Biochemist: The target is elongation factor Tu from Pelagibius, possibly just one domain of the protein that delivers aminoacyl-tRNA to the ribosome. The site spans several strands and neighbouring loops, and our partner for it is a 64-residue minibinder.

Target: MPQPTPDIEAEIRFLPTEEGGKNIPCRSGYFPNHDFGLPGSLNDARHSFPDVEEVRPGDTVRSEMTFLAPELQRGRLYEGFDFTVQEGNWIVGYGRVTKVLNPDLLQPVG

Starting binder: MEFKPRFVLLINKKTGEVLGSLSFKENLTPEEIKEAKKIYRKWVEEALEFFDLSPEEIEIVYEN

Modelled complex:
């Protein structure tokens, strides 16, 4: 089933299990919460991992992300923006925005 | 004083795979709660469809 048009592309480094990361792999459709530095707001997003069938703890992968509430990131994002990938309060990975595909989210140049 | 979760985790019962998590801001108004419940229901329905799961195959976990 095709994904909606994504809001951003990111590179995600999932922590190895021995460093406190996930014990169980994930795959496209994975919909965790994230900390983009905007306290008390919803930062949930669905991931698509177009290059792999499965993401294992310790992997670094390309992700296409679609936000649940993209308006919360309006005008805030840029290439190189760092964020966490979380399951509740548990940090399972670290992401860095590589492309802002939804122009509404792009920080103005100027 | 009513308790409201900060997160809702959706888990495949058989595998333990965390399929996703929703986060909630603190101090939602009644209108925001109504909207959040609508989003939550849609999110669960989409996950079941995406992963080809039935409602009895998932577990919902609430976290503070």
């Amino acid at each position: 089933m095709p994904q909606p048009t994504p809001d951003i592309e990111a590179e995600i480094r999932f922590l190895p299990t021995e460093e406190g990361g996930k014990n169980i792999p994930c795959r496209s459709g994975y919909f965790p919460n994230h900390d983009f530095g905007l306290p008390g707001s919803l930062n949930d997003a669905r991931h698509s991992f177009p290059d792999v069938e499965e993401v294992r703890p310790g992997d670094t992968v390309r992700s296409e992300m679609t936000f649940l509430a993209p308006e919360l990131q309006r005008g805030r994002l840029y290439e190189g923006f760092d964020f966490t990938v979380q399951e509740g309060n548990w940090i399972v990975g670290y992401g860095r925005v590589t492309k802002v595909l939804n122009p509404d989210l792009l920080q103005p140049v100027g | 004083m009513e308790f409201k979760p900060r997160f809702v985790l959706l888990i495949n019962k058989k595998t333990g795979e965390v399929l996703g998590s929703l986060s909630f801001k603190e101090n939602l108004t009644p209108e925001e709660i109504k909207e959040a419940k609508k989003i939550y229901r849609k999110w669960v329905e989409e996950a079941l469809e995406f992963f080809d799961l039935s409602p009895e195959e998932i577990e919902i976990v609430y976290e503070n």

Structural biologist: Every structure and binding outcome here is computed, with nothing measured.

Biochemist: The first step changes the binder's Leu19 to Glu and Phe50 to Lys. What happens?

Structural biologist: Predicted affinity is lower. Position 19, in the second strand, loses its backbone hydrogen bond with the target's Phe31. In the first helix, Phe50 lies against the target's Ser28 and Gly29, whereas lysine puts positive charge near its Arg46. Either could hurt.

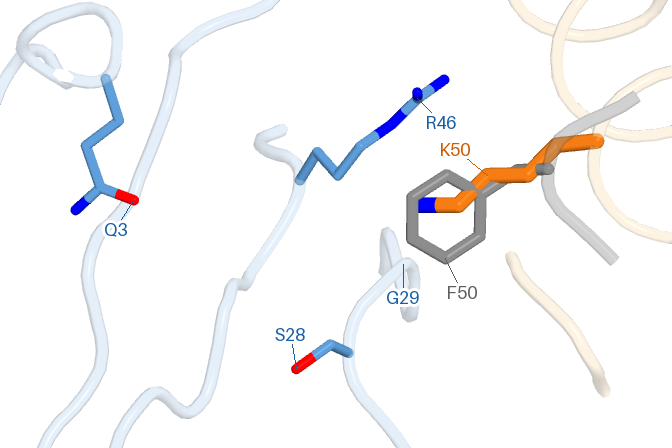
Phe50 to Lys near target Ser28, Gly29 and Arg46, with the old side chain gray, the new one orange and target residues blue. Throughout, dashed lines are the polar contacts of just the one model drawn; the text counts only contacts that most of the models share.

Biochemist: What about Phe7 to Leu with Ser23 to Tyr?

Structural biologist: Computed binding goes down. Phe7, in the first strand, covers the target's Asn33, Gly88 and Asn89; leucine reaches only Gly88. Tyrosine contacts all three but gives up Ser23's hydrogen bonds to target Asp44.

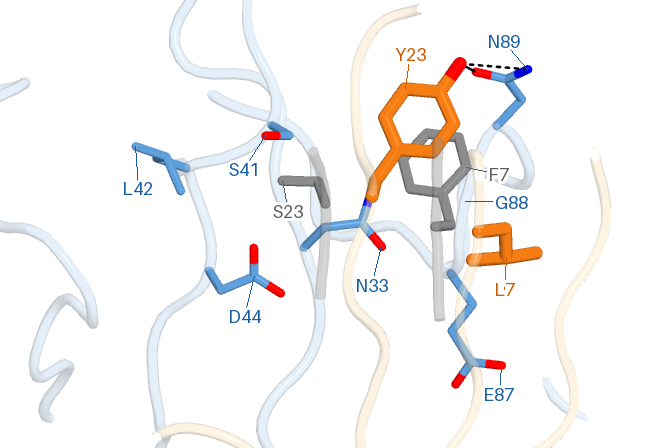
Phe7 to Leu and Ser23 to Tyr, with target Asn33, Asp44, Gly88 and Asn89.

Biochemist: And Gly20 to Asn?

Structural biologist: A large predicted loss. Gly20, in the second strand, grazes the target's Phe31 and Pro32, and the variant cannot be placed reliably. There may be no room for a side chain.

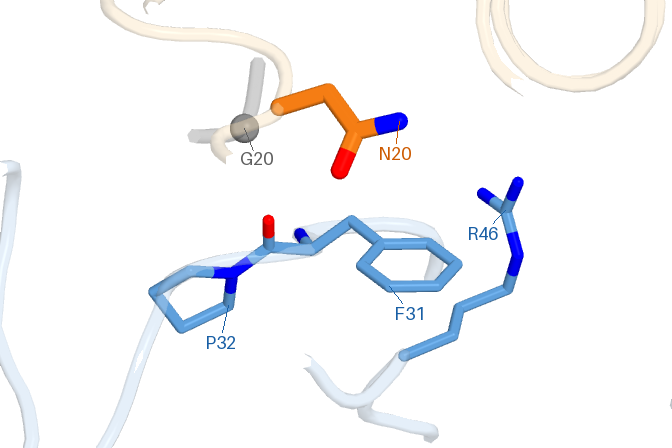
Gly20 to Asn, laid onto the earlier pose, beside target Phe31 and Pro32.

Biochemist: How do Asn12 to Glu and Ala47 to Met fare?

Structural biologist: They rank higher and become the current lead. Ala47 only skims the target's Arg46, while methionine extends from the helix to its Phe31, a suitable hydrophobic partner. Position 12 goes from no lasting contact to brushing target Arg27. Either may contribute.

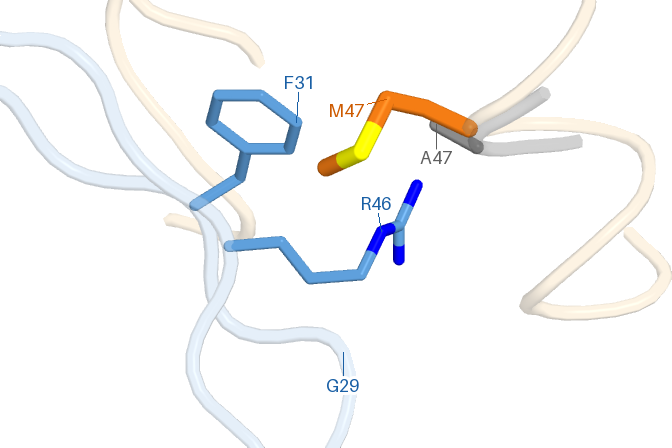
Ala47 to Met, with target Gly29, Phe31 and Arg46.

Biochemist: Suppose Lys42 goes to Glu and Met47 back to Ala?

Structural biologist: That is predicted to impair binding. Contact between position 47 and the target's Phe31 disappears, while neither residue at 42 holds onto the target. This suggests methionine helps, though the charge reversal could also matter.

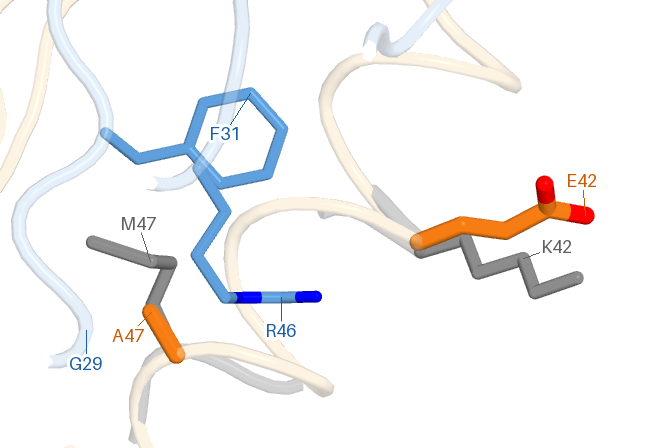
Lys42 to Glu and Met47 to Ala, with target Phe31 and Arg46.

Biochemist: What does Val18 to Lys do?

Structural biologist: Predicted affinity is essentially unchanged, so the current lead stays. Both side chains rest against the target's Glu87 from a binder loop, and lysine forms no salt bridge despite the opposite charge.

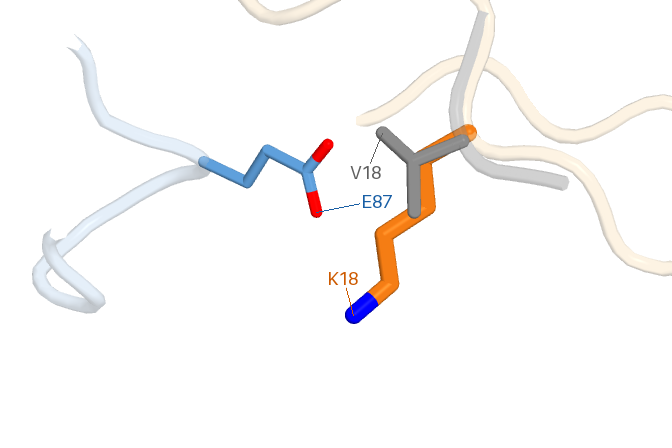
Val18 to Lys beside target Glu87.

Biochemist: Next, Gly20 to Ala with Ser23 to Tyr?

Structural biologist: Computed binding falls sharply. Alanine presses against the target's Phe31. Tyrosine lies along target Gly40, Ser41 and Leu42, keeping the backbone hydrogen bond to Asp44 but losing serine's side-chain bond. Crowding at 20 would fit the asparagine result, but tyrosine may share the cost.

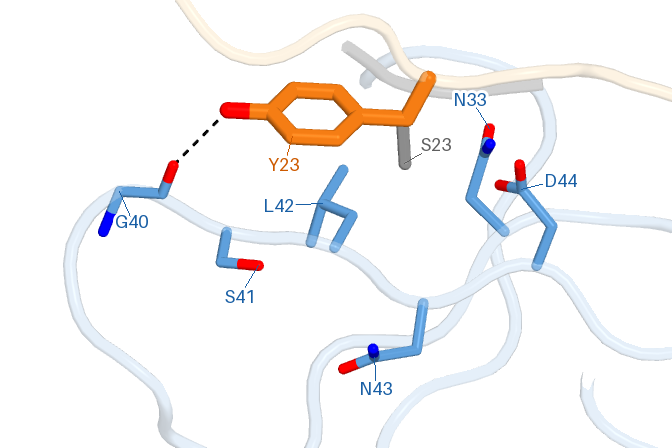
Ser23 to Tyr, with target Gly40, Ser41, Leu42 and Asp44.

Biochemist: And Phe7 to Gln with Lys25 to Gln?

Structural biologist: The pair ranks lower. Gln7 keeps only the target's Gly88 from the patch the ring covers, and loop position 25 lets go of target Gly40. A flexible amide probably substitutes poorly for a broad ring.

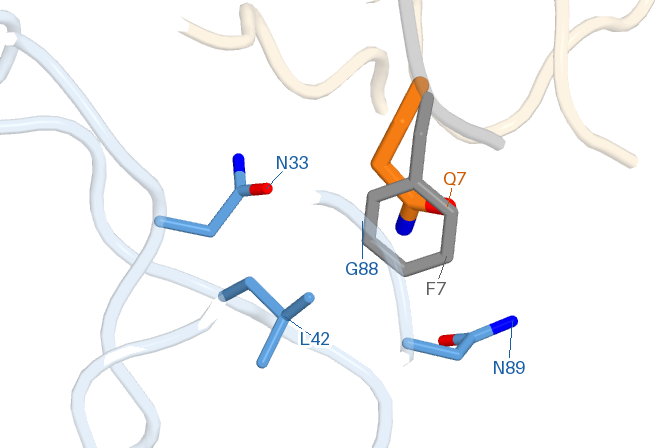
Phe7 to Gln, with target Asn33, Gly88 and Asn89.

Biochemist: How about Phe50 to Asp?

Structural biologist: Computed binding holds about level, and the change is not kept. Aspartate trades the ring's contacts with the target's Ser28, Gly29 and Arg46 for a salt bridge to Arg46, apparently an even exchange.

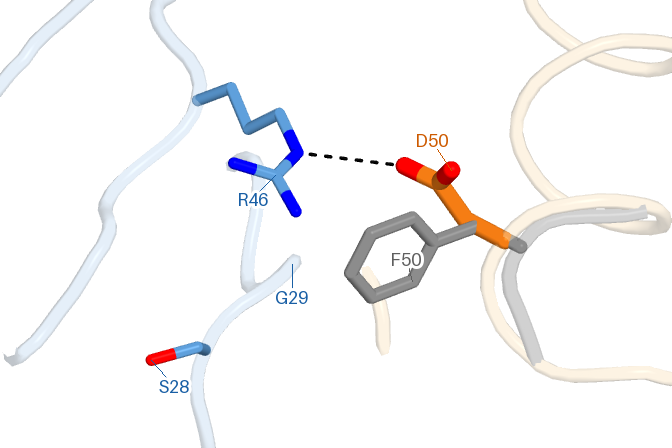
Phe50 to Asp, with target Ser28, Gly29 and Arg46.

Biochemist: What follows from Phe7 to Ile and Leu9 to Gly?

Structural biologist: A predicted loss. Isoleucine retains only the target's Gly88, and glycine removes Leu9's contact with target Glu87. Glycine may also loosen the binder's first strand.

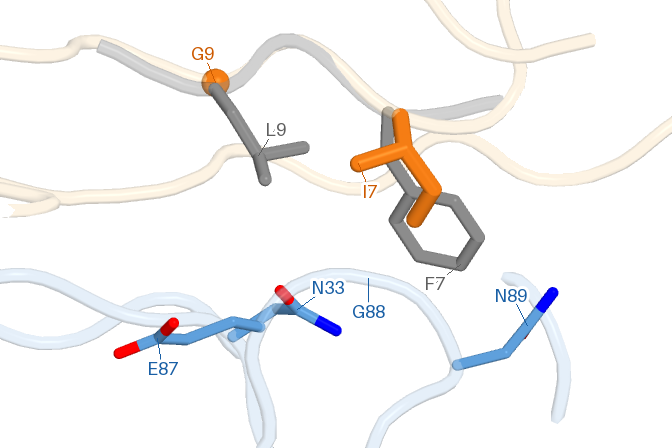
Phe7 to Ile and Leu9 to Gly, with target Asn33, Glu87, Gly88 and Asn89.

Biochemist: Then Ser23 to Lys?

Structural biologist: Predicted affinity drops. Lysine preserves the contact with the target's Asn33 and the backbone hydrogen bond to its Asp44, but the side-chain bond goes. Serine's short hydroxyl seems to suit that carboxylate better than a long, positive chain.

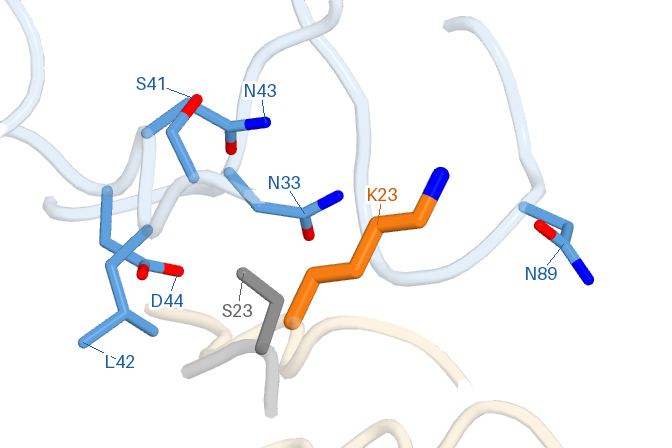
Ser23 to Lys, with target Asn33 and Asp44.

Biochemist: What of Ser21 to Ala and Leu22 to Val?

Structural biologist: Together they are predicted to impair binding. Ala21 still pairs with the target's Phe31 backbone, and bonds to its Asn33 through backbone instead of a hydroxyl. Leu22 sits against target Asp44, which valine scarcely reaches. Their effects cannot be separated.

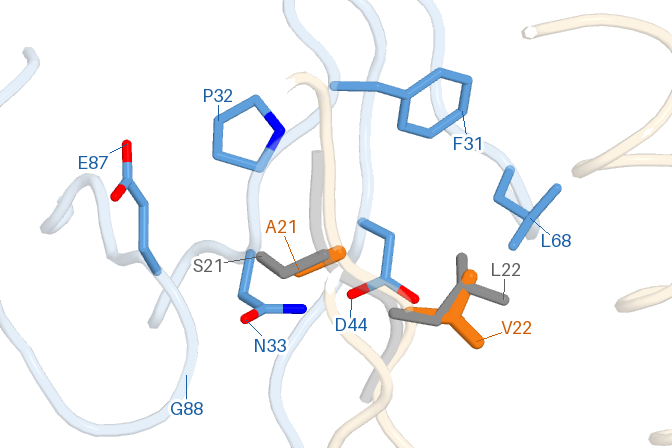
Ser21 to Ala and Leu22 to Val, with target Phe31, Asn33 and Asp44.

Biochemist: And Phe50 to Glu?

Structural biologist: Computed binding goes up, making this the current lead. Glutamate forms a salt bridge with the target's Arg46 while retaining the ring's contact with Gly29. Its extra methylene plausibly allows both, where aspartate manages only the bridge.

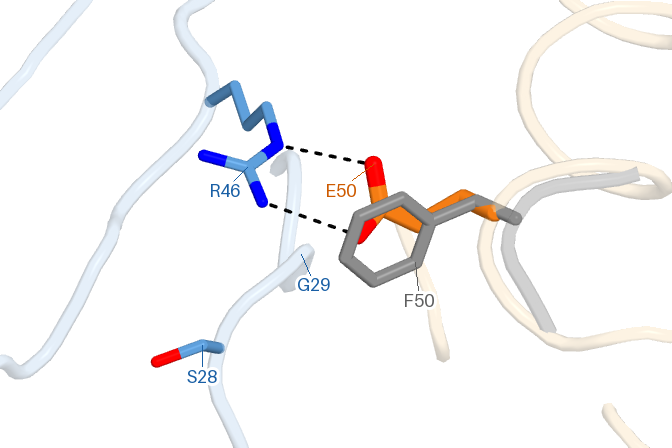
Phe50 to Glu, with target Ser28, Gly29 and Arg46.

Biochemist: Where do Leu19 to Val and Lys25 to Ser land?

Structural biologist: They rank lower. Position 19 keeps its backbone bond with the target's Phe31, and position 25 remains marginal near target Gly40. The contacts leave this loss unexplained.

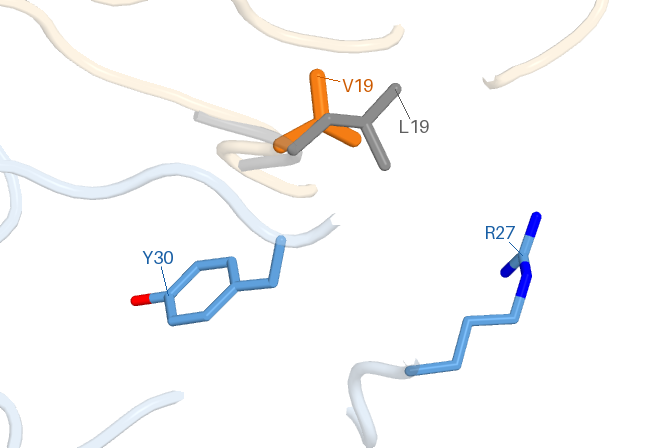
Leu19 to Val near target Arg27 and Tyr30.

Biochemist: Now Phe7 to Asn with Met47 to Phe?

Structural biologist: Predicted affinity is much lower. Asn7 loses the target's Asn33 and Asn89. Phe47 meets target Phe31 as methionine does, but the binder's Glu50 slips off target Gly29. Lost coverage at 7 and bulk at 47 could both count.

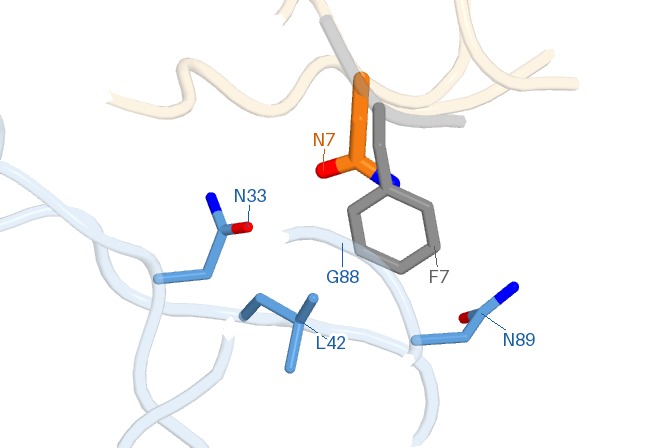
Phe7 to Asn, with target Asn33, Gly88 and Asn89.

Biochemist: And Leu9 to Phe with Ser21 to Val?

Structural biologist: A predicted gain, and both are kept. Phe9 settles against the target's Glu87, which leucine only brushes in the current lead. Val21 gives up serine's hydroxyl bonds, but makes backbone bonds with target Phe31 and Asn33 and nestles against Asn33 and Glu87. The binder's Phe7 also reaches target Leu42. Fuller packing probably helps, though neither change is isolated.

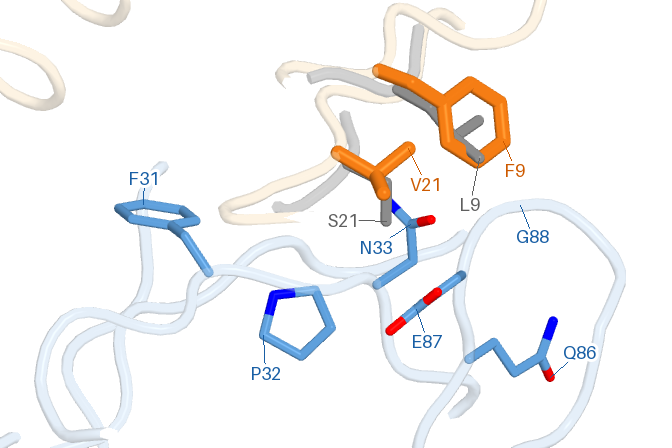
Leu9 to Phe and Ser21 to Val, with target Phe31, Asn33 and Glu87.

Biochemist: Which design is best overall?

Structural biologist: That one, carrying Phe9, Glu12, Val21, Met47 and Glu50. Its predicted affinity is far higher than the start's, with a confidently modelled interface.

Final binder: MEFKPRFVFLIEKKTGEVLGVLSFKENLTPEEIKEAKKIYRKWVEEMLEEFDLSPEEIEIVYEN

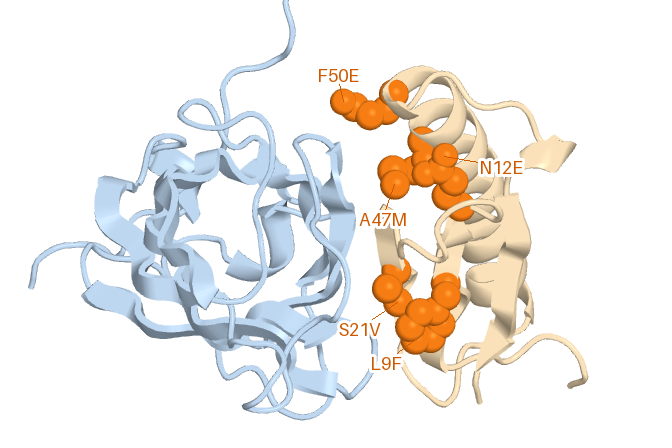
The final complex, with the target pale blue, the binder pale orange and side chains that differ from the start as orange spheres.

Biochemist: So what does this target want?

Structural biologist: The predictions favor a binder strand pairing with the target's Phe31 backbone through Leu19 and Val21, with glycine between them and Ser23 hydrogen-bonded to target Asp44. They favor aromatic rings at binder positions 7 and 9, the first over the target's Asn33, Leu42, Gly88 and Asn89, the second against its Glu87.

From the helix, hydrophobic Trp43 and Met47 meet target Phe31, Ile39 meets target Leu68, and Phe51 lies on target Arg27 and Gly29. Acidic side chains answer the target's arginines: Glu12 and Glu17 for Arg27, and Glu50, preferred over aspartate, for Arg46.

The predictions argue against a side chain at 20, a long or bulky one at 23, losing the ring at 7, and positive charge at 50, although the evidence at 7 and against that charge comes only from paired changes.